Engineer: A tryptophan lies on the face of the target's sheet, within reach of the binder. The target is a DUF3303 domain-containing protein from unclassified Gemmatimonadota, with this sequence: MAHVVLEIWSTVADSERAAYMDRARERQAALQGLGVSYWIFERSDAPGEMVQYLEARDSARLEEARALVSQLPGEREILLHQLEL

The starting design is a 72-residue minibinder: MAEPFARFDDLSPELRELLLERMRTTRPVRNDDGEPVYAFRYTDPDSGRVIVILARQVGDRFTFEAFEAEES

How do they meet?

Analyst: Every structure and binding effect here is computed, not measured. The binder's sheet covers that tryptophan, W39, along with the target's F41 and Y53. The binder's fourth strand and the following loop make backbone hydrogen bonds to the target's L79, H81 and L83.

Engineer: What does the first trial, E68I/A69L, do?

Analyst: It scores below the start, with no reliable pose. Binder E68 hydrogen-bonds through its backbone to the target's H81, and A69 only grazes the target's I78, L79 and L80. The new side chains may disturb this strand pairing.

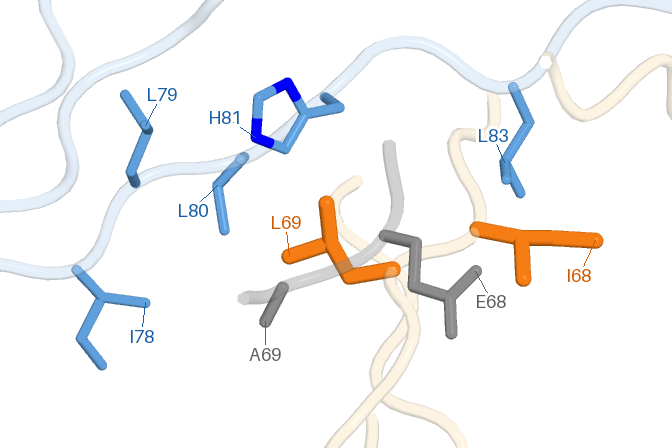
E68I/A69L laid onto the earlier pose near target I78 to H81 and L83, with old side chains gray, new ones orange and target residues blue. Only one of the repeated predictions is pictured each time, with dashes for its possible hydrogen bonds; the text counts only contacts that most of the models share.

Engineer: And D32Q/R41Y?

Analyst: Predicted affinity is lower, and the pose is again uncertain. Binder D32 hardly reaches the target's Q28, but R41 forms a salt bridge with the target's E7. Tyrosine cannot supply that charge, a plausible cause, though neither mutation is isolated.

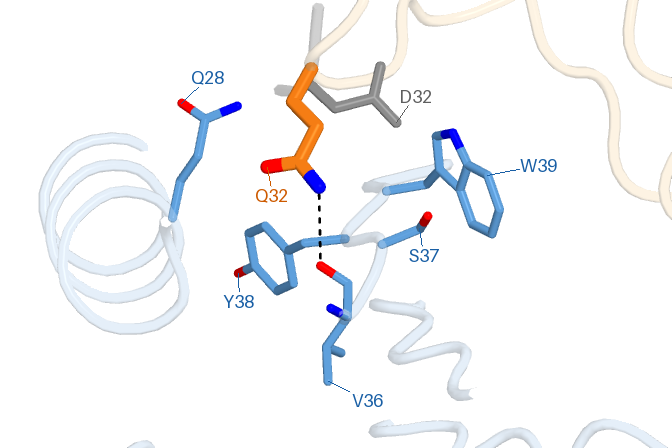
D32Q near target Q28 and W39.

Engineer: What about T63F/F64Y, on the fourth strand?

Analyst: The modelled interface improves, and this becomes the current lead. Position 63 makes no lasting target contact either way. Y64 rests against the target's L85, which F64 did not, and binder L15 joins it. Covering that leucine may account for the gain.

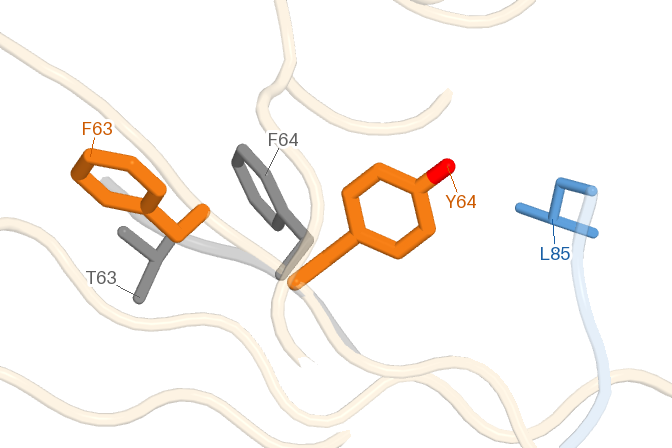
T63F/F64Y near target L85.

Engineer: How does F5W/E65M fare on that background?

Analyst: It scores above the current lead, so both mutations stay. In a binder loop, W5 reaches the target's W39, where F5 had no stable contact. M65 gives up glutamate's hydrogen bond to the target's H3 but lies against the target's E55 without repelling it. Aromatic packing and charge relief could both contribute.

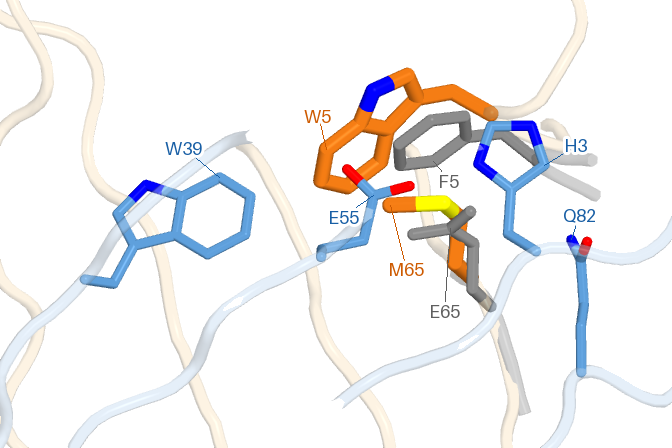
F5W/E65M near target H3, W39 and E55.

Engineer: What happens with F67I/A69Y?

Analyst: Predicted affinity is much lower. Binder F67 spans the target's H3, V4, V5, L80, H81 and Q82, while isoleucine keeps only V5, L80 and H81. Y69 adds a hydrogen bond to the target's E7 and packs against I78 and L80, but the pair still loses, perhaps through the missing ring at 67.

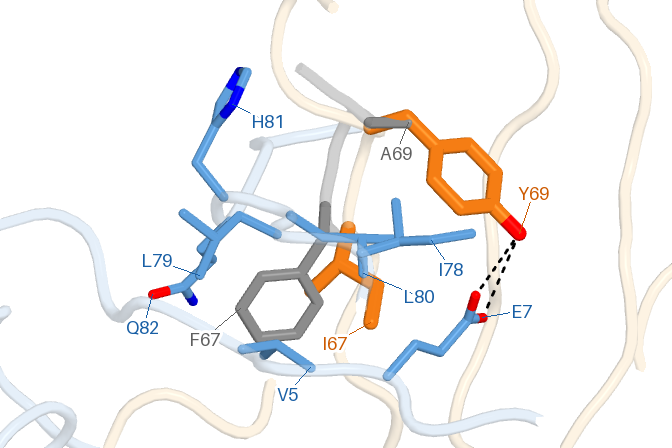
F67I/A69Y near target V5, E7 and I78 to Q82.

Engineer: Does reversing a charge with D46K matter?

Analyst: The modelled interface is essentially unchanged, and D46 stays. Neither side chain in this binder loop keeps contact with the target.

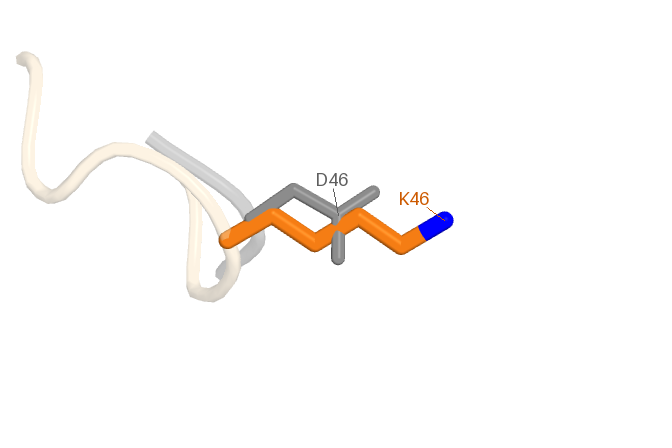
D46K, with no target residue close enough to draw.

Engineer: And P4G, near the binder's N-terminus?

Analyst: It is computed to be favorable and is carried forward. Proline rests on the target's H3, whereas glycine makes a backbone hydrogen bond to the target's Q82, and binder M65 now contacts H3. Removing the proline ring probably lets the loop settle differently.

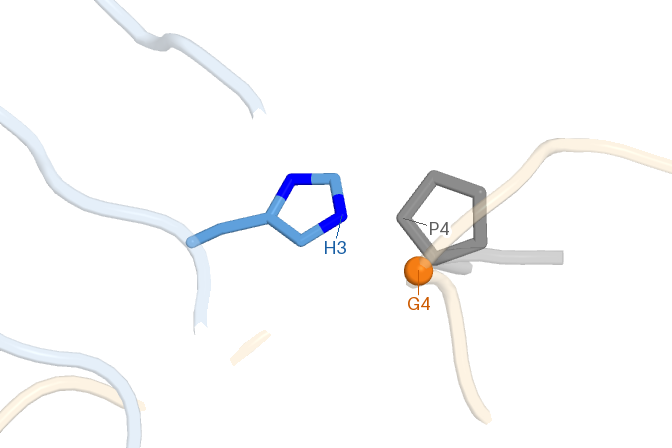
P4G near target H3.

Engineer: What comes of N31D/D44L/L54F?

Analyst: This is expected to be a stronger binder and becomes the current lead. On the third strand, F54 keeps leucine's contacts with the target's W39 and Y53 and adds V5. Binder R41 also gains packing against the target's E7 and W9. Position 31 still only brushes W39 and 44 stays clear of the target, so a better-filled hydrophobic patch is the likeliest explanation, though unproven.

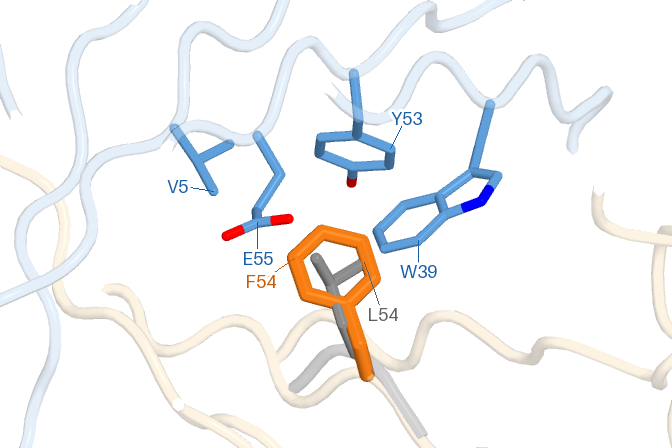
L54F near target V5, W39 and Y53.

Engineer: What about F54N/E68R?

Analyst: The modelled interface deteriorates. Small, polar N54 leaves the target's V5 and Y53 and scarcely meets W39. R68 preserves the backbone bond to the target's H81 but loses the packing on L83. Either loss could matter.

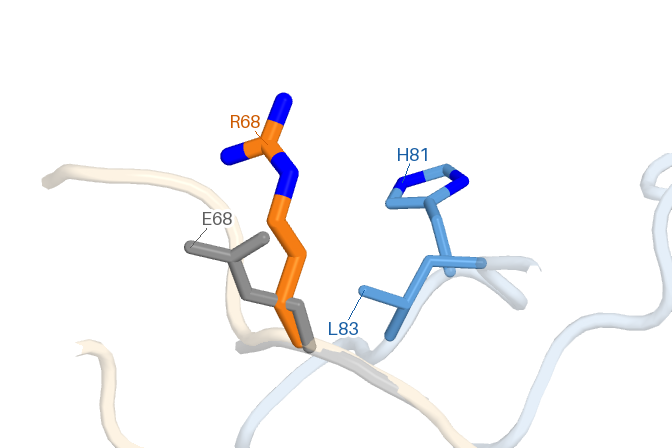
E68R near target H81 and L83.

Engineer: And F67D alone?

Analyst: It scores far below the current lead, with no dependable pose. Aspartate replaces the ring covering the target's V5, L80 and their neighbors with a short, charged group. As a single mutation, it shows how much the prediction depends on this position.

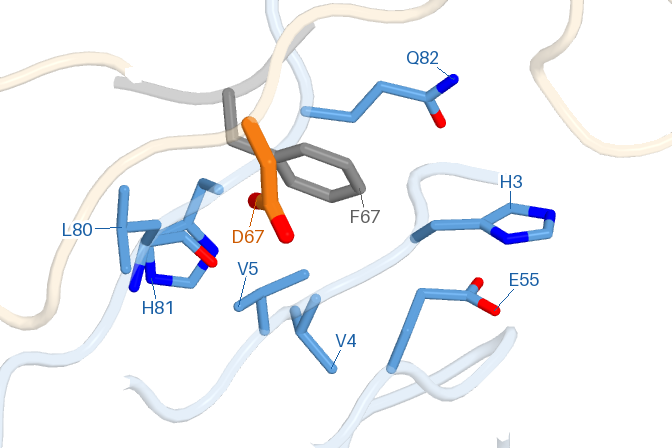
F67D laid onto the earlier pose near target H3, V5, E55 and L80 to Q82.

Engineer: What does M1S do at the tip of the chain?

Analyst: Predicted affinity is higher, and it joins the current lead. Methionine has no persistent contact. Serine hydrogen-bonds to the target's H3 and E55, with backbone bonds to S37 and E55. A small polar residue seems to anchor the terminus here, although binder G4 loses its bond to the target's Q82.

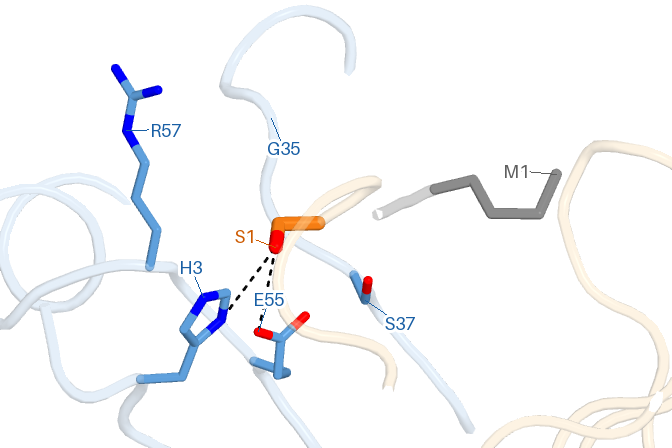
M1S near target H3, S37 and E55, with the old binder laid onto the new pose.

Engineer: How about L15I/I53T/A66L?

Analyst: The combination is computed to be unfavorable. Binder positions 15, in the first helix, and 53, on the third strand, both let go of the target's L85, as does binder L11. L66 adds packing on the target's L83, but S1 loses its backbone bonds. Loosening the cluster around L85 may be part of the cost.

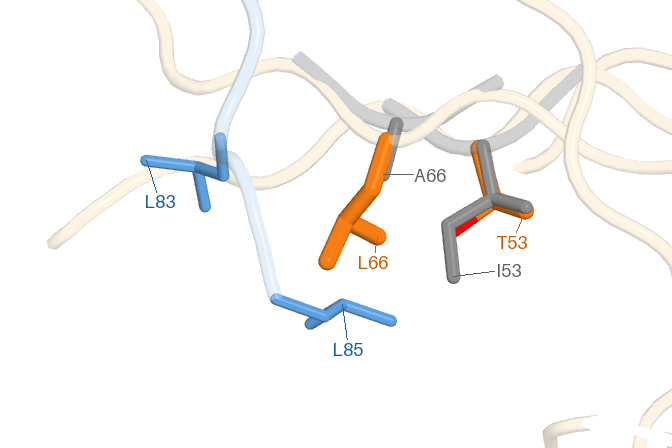
I53T and A66L near target L83 and L85.

Engineer: And E3P/D31E/Y38L?

Analyst: The modelled interface deteriorates sharply. Binder positions 3 and 38 are marginal before and after, and E31 gains contact with the target's F41, so these local contacts don't explain the drop. Elsewhere, S1 loses its backbone bonds and binder I53 leaves the target's L85. Proline might constrain the terminus.

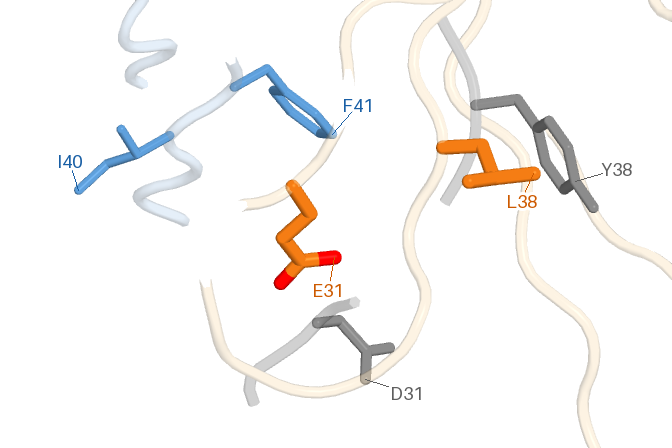
D31E and Y38L near target I40 and F41, with the old binder laid onto the new pose.

Engineer: What about V29I, on the first strand?

Analyst: It scores level with the current lead, so valine stays. Isoleucine keeps the target's F41 and also reaches W39, with no clear predicted benefit.

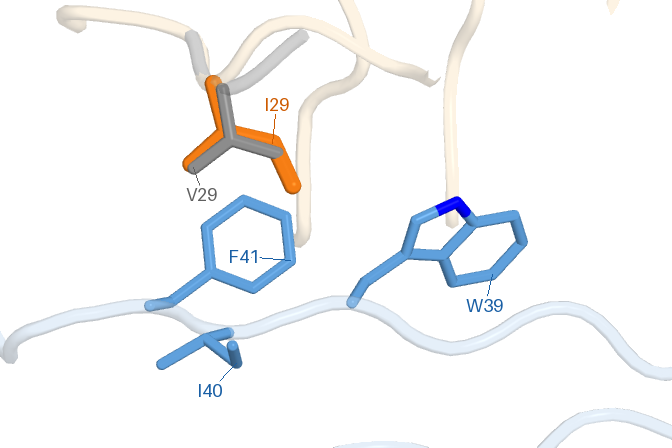
V29I near target W39, I40 and F41.

Engineer: How does V37L/F54Y/A66L turn out?

Analyst: It is expected to be a much weaker binder. L37 adds the target's F41, and L66 adds L83. Y54 hydrogen-bonds to the target's E7 but leaves W39, as does binder W5, and S1's backbone bonds go too. The hydroxyl may pull the ring out of place, though all three mutations remain suspects.

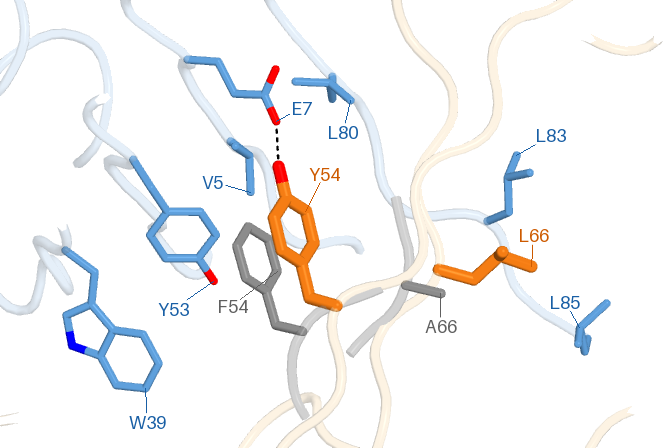
F54Y and A66L near target E7, W39, Y53, L83 and L85.

Engineer: What about F54L/M65R?

Analyst: Predicted affinity is lower. L54 loses the target's V5. R65 makes a salt bridge with the target's E55 and a hydrogen bond to H3, while S1's backbone bonds disappear. Arginine may compete with the terminus for E55, or the smaller residue at 54 may be responsible.

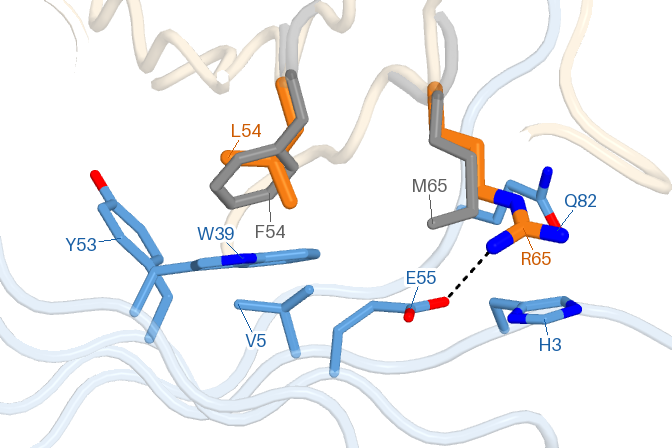
F54L/M65R near target H3, V5, W39, Y53 and E55.

Engineer: And L15E/M65I?

Analyst: That pair is computed to be strongly unfavorable. E15 puts a charge in the binder's helix and abandons the target's L85, which binder L11 also leaves. Branched I65 keeps the target's H3 but trades E55 for Q82, and S1 again loses its backbone bonds. Both regions suffer, so the cause cannot be assigned.

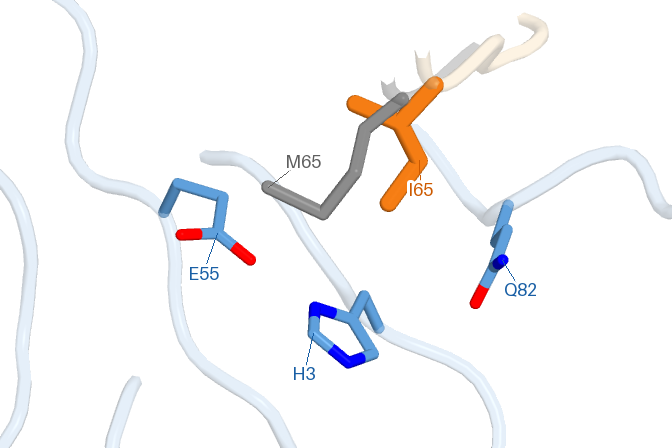
M65I near target H3, E55 and Q82.

Engineer: Which design comes out best overall?

Analyst: The one carrying M1S/P4G/F5W/N31D/D44L/L54F/T63F/F64Y/E65M. It scores far above the start, with a confidently predicted interface: SAEGWARFDDLSPELRELLLERMRTTRPVRDDDGEPVYAFRYTLPDSGRVIVIFARQVGDRFFYMAFEAEES

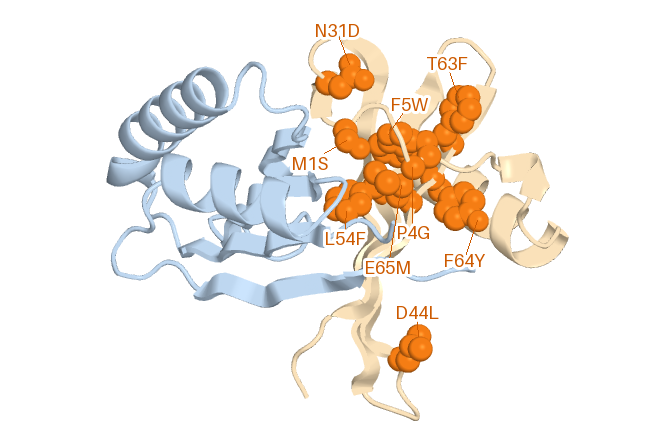
The final complex, with the target pale blue, the binder pale orange and side chains that differ from the start as orange spheres.

Engineer: So what does this target want from a binder?

Analyst: The predictions favor a strand paired with the target's L79 to L83, backed by hydrophobic packing. Phenylalanine at binder position 67, over the target's V5 and L80, has the clearest support. The best design also places F54 against the target's V5, W39 and Y53, W5 against W39, and binder L11, L15, I53 and Y64 around the target's L85, although the evidence for these comes from combined mutations or contacts alone.

At the polar edges, the predictions favor serine at binder position 1 and glycine at 4, with methionine at 65 beside the target's E55 and arginine retained at 41 facing its E7. They argue against a small charged residue at 67 and, less directly, against polar groups at 54 or around the target's L85, and bulky replacements at 66 or 69. A new hydrogen bond or salt bridge is no guarantee of higher predicted affinity when existing packing or the terminal anchor is lost along the way.